Antibody Fv variants against ribosomal protein bS18-alanine N-acetyltransferase

Target sequence: MKIELLSPHDVAAVLQIEQQANLYPWQQSAFLSSFADSYFSYKLLDNSGSIVGFYIAQLILEQLELFNICVAQAEQGKGYGRILLQHFLQEGAARGASEVFLEVRSSNLAAIALYQRYGFTKTGLRKGYYVSSSGKEDALLMSCIL

Starting Fv: VH: QVQLQESGPGLVKPSETLSLTCTVSGFSASKSSVHWVRQAPGKGLEWLGVIAPQGITYYNTPFTSRLTISVDTSKNQFSLKLSSVTAADTAVYYCARLVTYRGHHWGQGTLVTVSS VL: EIVLTQSPDFQSVTPKEKVTITCRASQSVRDYLHWYQQKPDQSPKLLIKHASTLESGIPSRFSGSGSGTDFTLTINSLEAEDAATYYCQQIMSSPPTFGQGTKLEIK

The predicted pose of the binder on its target:
């Protein structure tokens, strides 16, 4: 397994992963915007060089935000989300980030549990923020200290 | 109020392990990342690595096989171990909390000499 | 990794003069560049954060400018106590890296 910087050449592959793993996926324009200067985004590769997951992050001054973290549907349940999250925190610490923020669907109990294992705590709620099959779903705001 | 202080042996023999402790006060070791930086005599600053509150470490590439950074939160202490040392590892070693909006705080540094 | 090259390596300076030190990055670091002062037998002291923001407690004769790849530290009306080695540091990309240093001495 290798972790490497996401490149613009990867957009088609990560869009496909996003679309298969999420009911309400990011659009291509969101991925293209993630190559602006303040972003750092990485892909996880298997031994054959295929992308199995990725994350999109932004550092502004000392504040770090995780915008997207995604594991290919066929590769879920193998601990790859943890590997990506750990790498994200490592890169943030090395770059001098002191606070980390994210938003997550309140129904995504697996992701919330993973974030809590890594020291994230709940800091707020945005009612009806996400689209869902039942209409709308709340976003849980979480943060941790680095 | 924030203070960091390095301690450890000033002399280490080649091929042995350099071992340092950083004792901190004015903040909890569980609440902030701590960086290690060294400076060879008459030379510039070299970043070695960082440990985050989650226990997550990042080491500068030349040191990944020899460097271990750890924390004991109950003692408010960080540790650095560098194995298989040579004369090139002779330096002043600093631990530091580098949170810009709260100010940078450096230890005073400790000189470690690698000599037979 | 990002290489920072400072200029000059060494400068002998006269009190009350204006001094400029440059730092050039091998690729853009935006404004994620800090300046440090280090006197003999002391730890580094942060002077300028994020290219141009003066750290609390630092005299106003110090200033920083630049973005991207080219940065300048300026000491307006140098004082004898400013004799030291000055370092730039980037934190845009891991690993963080330092310039090689610029030593200022008083004539």
């Amino acid at each position: 397994m290798k972790i490497e910087l996401l490149s613009p050449h990867d957009v088609a592959a990560v869009l496909q992963i996003e679309q298969q793993a999420n009911l309400y996926p990011w659009q291509q324009s969101a991925f293209l915007s993630s190559f602006a200067d303040s972003y750092f985004s990485y892909k996880l590769l298997d031994n054959s060089g295929s992308i199995v997951g990725f994350y999109i992050a932004q550092l502004i001054l000392e504040q770090l935000e995780l915008f997207n973290i995604c594991v290919a549907q066929a590769e879920q349940g193998k601990g790859y989300g943890r590997i990506l999250l750990q790498h994200f925190l490592q890169e943030g610490a090395a770059r001098g980030a002191s606070e980390v923020f994210l938003e997550v669907r309140s129904s995504n109990l697996a992701a919330i549990a993973l974030y809590q294992r890594y020291g994230f705590t709940k800091t707020g709620l945005r009612k009806g923020y996400y689209v869902s099959s039942s209409g709308k779903e709340d976003a849980l705001l979480m943060s941790c200290i680095l | 109020q924030v203070q960091l202080q390095e301690s450890g042996p000033g002399l280490v023999k080649p091929s042995e392990t350099l071992s340092l402790t950083c004792t901190v006060s004015g903040f909890s070791a569980s609440k902030s990342s701590v960086h290690w930086v060294r400076q060879a005599p008459g030379k510039g600053l070299e970043w070695l690595g960082v440990i985050a509150p989650q226990g997550i470490t990042y080491y500068n590439t030349p040191f990944t096989s020899r460097l271990t950074i750890s924390v004991d939160t109950s003692k408010n202490q960080f540790s650095l171990k560098l194995s298989s040392v040579t004369a090139a590892d002779t330096a002043v070693y600093y631990c530091a909390r580098l949170v810009t909006y709260r100010g940078h705080h450096w230890g005073q540094g400790t000189l470690v000499t690698v000599s037979s | 990794e990002i290489v920072l090259t400072q200029s000059p390596d060494f400068q002998s300076v006269t009190p009350k003069e204006k001094v400029t030190i440059t730092c050039r990055a091998s690729q853009s670091v935006r404004d994620y560049l800090h300046w440090y002062q280090q006197k003999p037998d002391q730890s580094p002291k942060l002077l300028i954060k994020h290219a141009s923001t003066l750290e609390s407690g630092i005299p106003s004769r110090f200033s920083g400018s630049g973005s991207g790849t080219d940065f300048t530290l300026t000491i307006n009306s140098l004082e004898a106590e400013d004799a030291a080695t000055y370092y730039c540091q980037q934190i845009m990309s891991s690993p963080p890296t330092f310039g090689q240093g610029t030593k200022l001495e008083i004539k």

The target is the [ribosomal protein bS18]-alanine N-acetyltransferase of Gammaproteobacteria, or possibly one domain of it. The site includes a helical face from Gln86 to Arg95, the nearby Tyr118, the C-terminal Ile145 and Leu146, a strand and loop from Leu59 to Glu62, and a loop bearing Asp37 and Ser38. In the starting complex, CDR-H2 lies across the helix and the C-terminus, CDR-H3 meets Glu62, CDR-L1 covers Asp37 and Leu59, and CDR-L3 sits at the end of the helix.

All structures and binding outcomes described here come from computational prediction, and none has been measured. Binder residues carry H: or L: for the heavy or light chain and are numbered sequentially along each chain, while target residues have no prefix. Each variant is made from, and compared with, the best design so far, called the reference.

The first substitution is H:Ala52Thr in CDR-H2, where the alanine only grazes Ala93 and Leu146. Predicted affinity is essentially unchanged, and the starting design remains the reference. The threonine rests more fully against Leu146, but the framework residue H:Trp47 loses its contact with Ala94, so a small gain and a small loss may cancel.

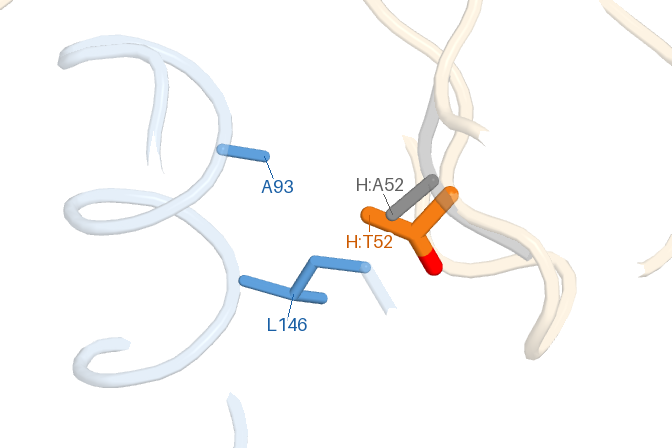
H:Ala52Thr is shown with the old side chain in gray, the new one in orange, and target residues Ala93 and Leu146 in blue. Throughout, dashed lines are the polar contacts of just the one model drawn; the discussion ignores those that don't recur across predictions.

H:Pro53Phe/H:Tyr101Arg alters two loops. The CDR-H2 proline lies against Ile145 and Leu146, while the CDR-H3 tyrosine leans on Glu62 and hydrogen-bonds to it through its own backbone. This variant scores far below the reference. It has no reliable placement on the target, so its contacts cannot be read. Arginine might seem a natural partner for a glutamate, but its effect cannot be separated from that of the phenylalanine.

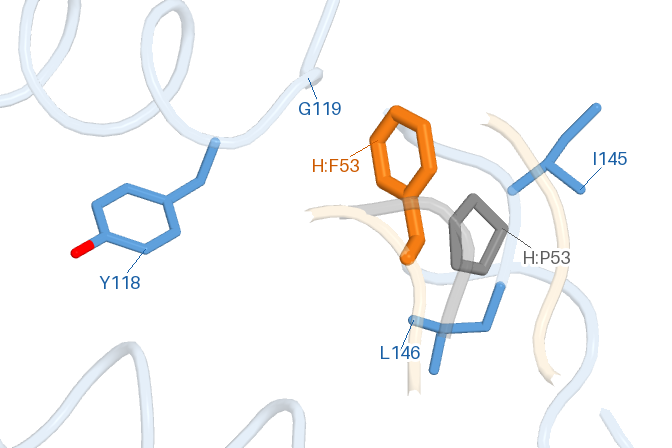
H:Pro53Phe is shown with target residues Tyr118, Gly119, Ile145 and Leu146.

H:Pro53Phe/L:Pro96Ile pairs the same phenylalanine with a change in CDR-L3, whose proline touches Ala94. Predicted affinity falls steeply, and the binding geometry is again uncertain. The shared phenylalanine is a reasonable suspect, although replacing the light-chain proline could also disturb the fit against the helix.

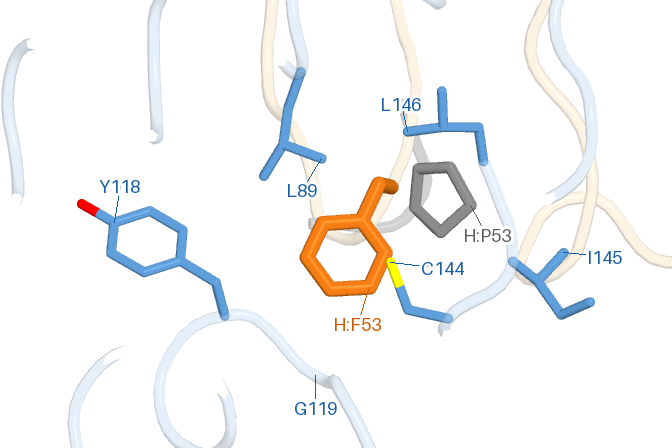
H:Pro53Phe appears among target residues including Leu89, Tyr118, Ile145 and Leu146.

H:Pro53Glu changes only the proline that meets Ile145 and Leu146. It is predicted to diminish binding greatly, and no dependable complex emerges. Here the loss belongs to one position. A carboxylate probably suits these hydrophobic neighbors poorly, but since both variants with the nonpolar phenylalanine also fare badly, proline's compact shape or its restraint on the loop may be what matters.

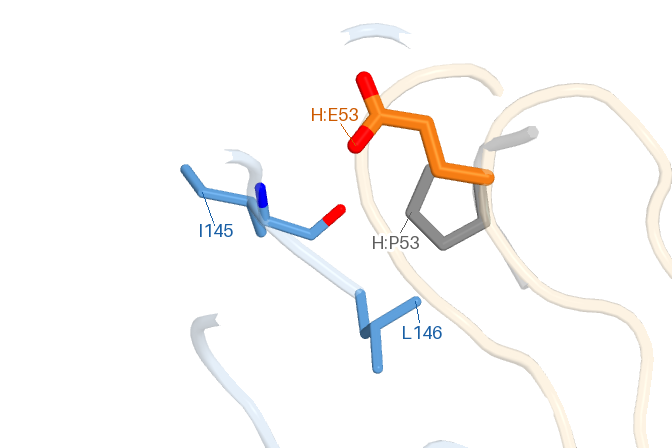
H:Pro53Glu is shown beside target residues Ile145 and Leu146.

In CDR-H3, H:Val99Pro replaces a valine that makes only glancing contact with Glu62 and Ser98. The variant scores above the starting design and becomes the reference. The proline itself just brushes Glu62, while elsewhere H:Tyr58 gains packing and a hydrogen bond with Glu91. Local contacts do not explain the gain, which may come from an effect on the shape or flexibility of the loop.

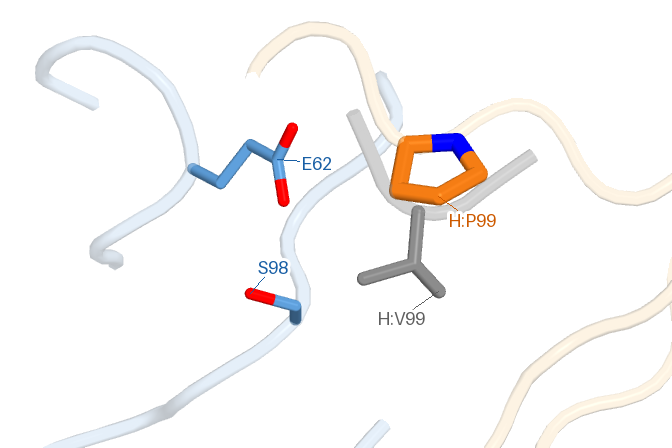
H:Val99Pro is shown with target residues Glu62 and Ser98.

H:Pro99Phe puts a large aromatic ring in place of that proline at the edge of Glu62. It scores about level with the reference, so the proline is kept. The phenylalanine reaches Ser98, Glu99 and Ile145, and the Fv sits differently on the target. The added packing may be offset by that rearrangement, a reminder that more contact at one residue need not raise predicted affinity.

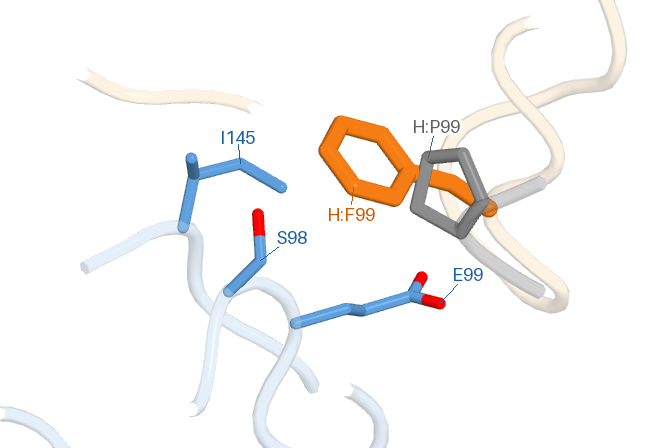
H:Pro99Phe is shown with target residues Ser98, Glu99 and Ile145, with the previous binder superimposed on the new pose.

H:Thr57His changes a CDR-H2 residue that hydrogen-bonds to Gln90 through its backbone. Predicted affinity holds steady, and the threonine stays. Histidine makes the same bond, as is plausible for an interaction that does not use the side chain. The hydrogen bond from H:Tyr58 to Glu91 disappears without evident cost, which suggests that it contributes little.

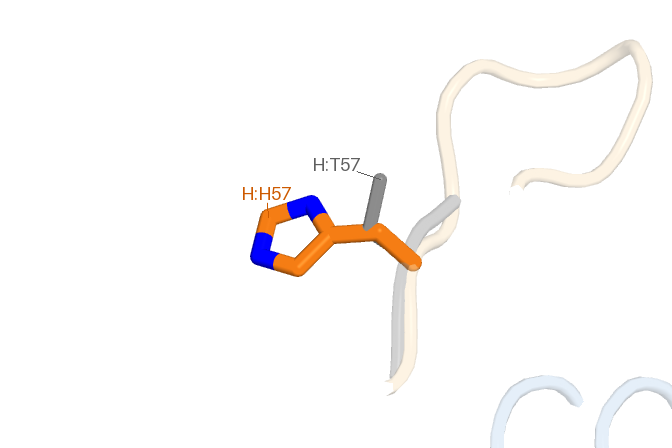
H:Thr57His is shown with no target residue near enough to be drawn.

Next door, H:Tyr58Lys replaces the ring that lies along Gln90, Glu91 and Ala94 and supplies that hydrogen bond. Predicted affinity drops sharply, and the variant cannot be placed on the target with confidence. Lysine could in principle pair with Glu91, but a slender, charged side chain is probably a poor substitute for a ring covering the helix surface.

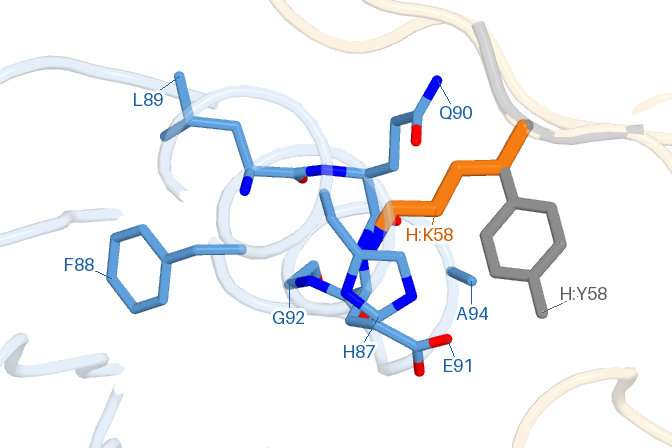
H:Tyr58Lys is overlaid on the reference pose, with target residues including Gln90, Glu91 and Ala94.

H:Tyr58Arg exchanges the same tyrosine, with the same helix contacts, for a side chain ending in a flat guanidinium group. It too scores far below the reference and yields no trustworthy pose. Together, the lysine and arginine results suggest that this position tolerates a long, positively charged side chain badly despite the nearby glutamate, perhaps because the charge must shed water to fit.

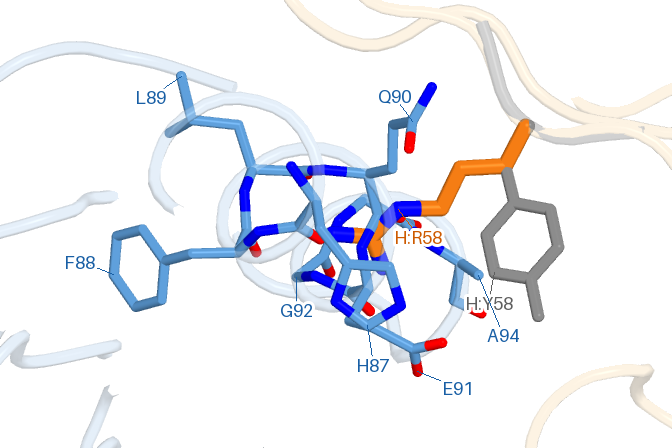
H:Tyr58Arg is overlaid on the reference pose, with target residues His87 through Ala94.

H:Lys31Leu/L:Ser94Tyr involves a CDR-H1 lysine at the fringe of Ile145 and Leu146 and a CDR-L3 serine that hydrogen-bonds to Glu91. The pair is predicted to diminish binding severely. The Fv adopts a different pose, in which the leucine scarcely reaches Ile145 and the tyrosine lies against Leu61 and bonds to the backbone of Glu62. The tyrosine may be too large for the serine's place beside the helix, though neither substitution is tested alone.

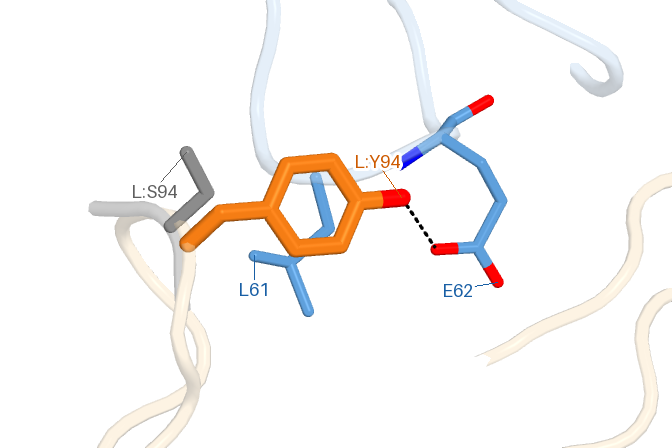
L:Ser94Tyr is shown with target residues Leu61 and Glu62, with the previous binder superimposed on the new pose.

H:Gln54Lys/L:Ser94Asn makes a smaller change to the serine facing Glu91. It also replaces a CDR-H2 glutamine that rests on Tyr118 and hydrogen-bonds to the backbone of Ile145. Predicted affinity falls a long way, and the complex is too uncertain to interpret. Both original residues make hydrogen bonds that depend on reach and direction, so either change, or both, could be responsible.

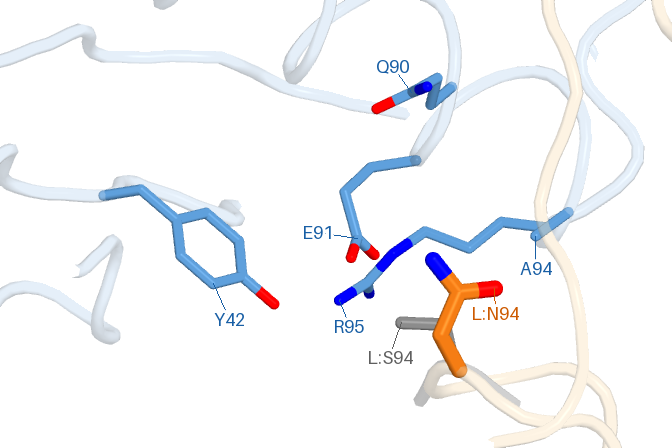
L:Ser94Asn is overlaid on the reference pose, with target residues including Glu91, Ala94 and Arg95.

L:Met92Gln alters a CDR-L3 methionine whose backbone hydrogen-bonds to Arg95. Predicted affinity rises, and the substitution joins H:Val99Pro in the reference. Glutamine keeps the Arg95 bond and adds one to the backbone of Asp37, while H:Tyr101 gains contact with Leu61. The likely advantage is that a side chain of similar length now ends in an amide, which can engage a polar backbone group as methionine cannot.

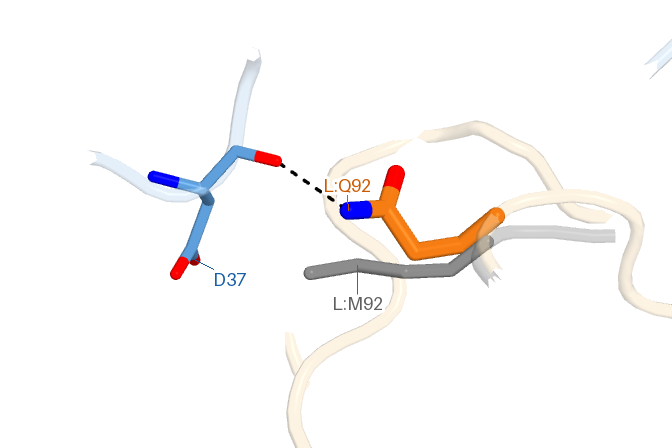
L:Met92Gln is shown with target residue Asp37.

In H:Ile56Phe/L:His50Ser, the outgoing CDR-H2 isoleucine sits against Leu89, Gln90 and Tyr118, and the outgoing CDR-L2 histidine against Leu61. The variant scores below the reference and is set aside. Phenylalanine keeps the isoleucine's partners and adds Gln86, but the serine makes no lasting contact, and H:Tyr101 also leaves Leu61. Uncovering that hydrophobic residue is a plausible cause, although a less comfortable fit of the phenylalanine cannot be excluded.

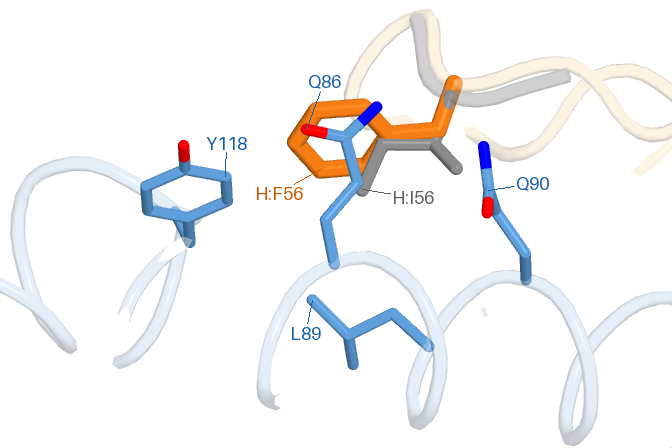
H:Ile56Phe is shown with target residues Gln86, Leu89, Gln90 and Tyr118.

H:Ile56Leu/H:Tyr58Leu replaces the same isoleucine on Leu89, Gln90 and Tyr118, together with the tyrosine on Gln90, Glu91 and Ala94. The pair is predicted to boost binding, and both substitutions are kept. H:Leu56 retains the isoleucine's partners and reaches Gln86, while H:Leu58 covers Gln90 and Glu91 without the hydrogen bond or the Ala94 contact. Elsewhere, H:Gln54 gains a bond to the backbone of Tyr118, and H:Tyr101 trades Leu61 for Ser98. The leucines may let CDR-H2 settle better against the helix, but neither can be credited alone. Set beside lysine and arginine, this result suggests that uncharged packing matters more at H:58 than a polar link to Glu91.

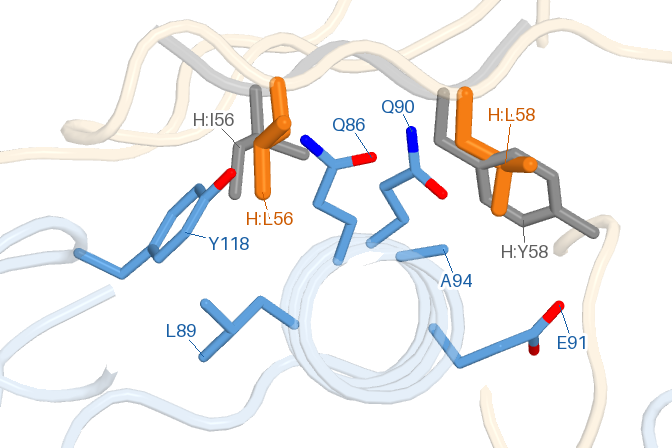
H:Ile56Leu/H:Tyr58Leu is shown with target residues Gln86, Leu89, Gln90, Glu91, Ala94 and Tyr118.

The best design overall is H:Ile56Leu/H:Tyr58Leu/H:Val99Pro/L:Met92Gln. It scores far above the starting design, and its interface is predicted with confidence.

Final Fv: VH: QVQLQESGPGLVKPSETLSLTCTVSGFSASKSSVHWVRQAPGKGLEWLGVIAPQGLTLYNTPFTSRLTISVDTSKNQFSLKLSSVTAADTAVYYCARLPTYRGHHWGQGTLVTVSS VL: EIVLTQSPDFQSVTPKEKVTITCRASQSVRDYLHWYQQKPDQSPKLLIKHASTLESGIPSRFSGSGSGTDFTLTINSLEAEDAATYYCQQIQSSPPTFGQGTKLEIK

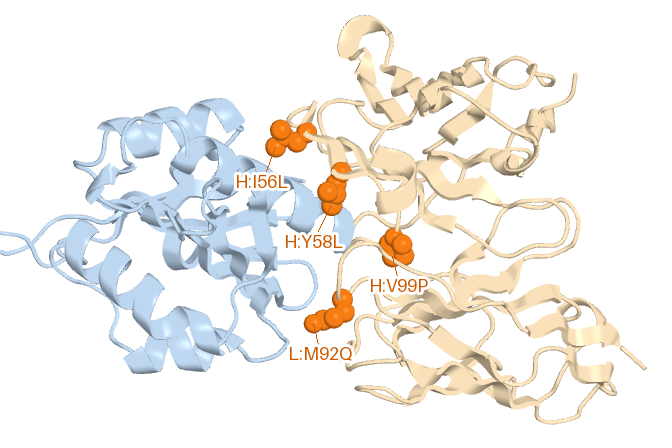
The whole final complex is shown with the target in pale blue, the binder in pale orange, and the side chains that differ from the start as orange spheres.

The predictions favor a binder that covers the target's helix and C-terminus with uncharged side chains of modest size. CDR-H2 carries much of this surface, with H:Pro53 against Leu146, H:Leu56 against Leu89 and Tyr118, and H:Leu58 across Gln90 and Glu91. H:Trp47, H:Val50 and L:Pro96 surround Ala94. In CDR-H3, proline is preferred to valine at H:99 despite making little contact, and phenylalanine does about as well.

Around that core, the predictions favor neutral polar side chains that reach the target's backbone, most clearly L:Gln92 at Asp37. H:Gln54 at Tyr118 and Ile145, L:Ser94 at Glu91, H:Tyr101 at Glu62 and L:His50 on Leu61 are sensible to retain, although each is changed only alongside another residue. L:Arg30 and L:Tyr32 also bond to the target's backbone, but their importance is untested. The clearest things to avoid are glutamate at H:53 and lysine or arginine at H:58. Phenylalanine at H:53 and larger residues at L:94 are suspect on the weaker evidence of paired substitutions. A nearby glutamate on this target is not reason enough to add a positive charge.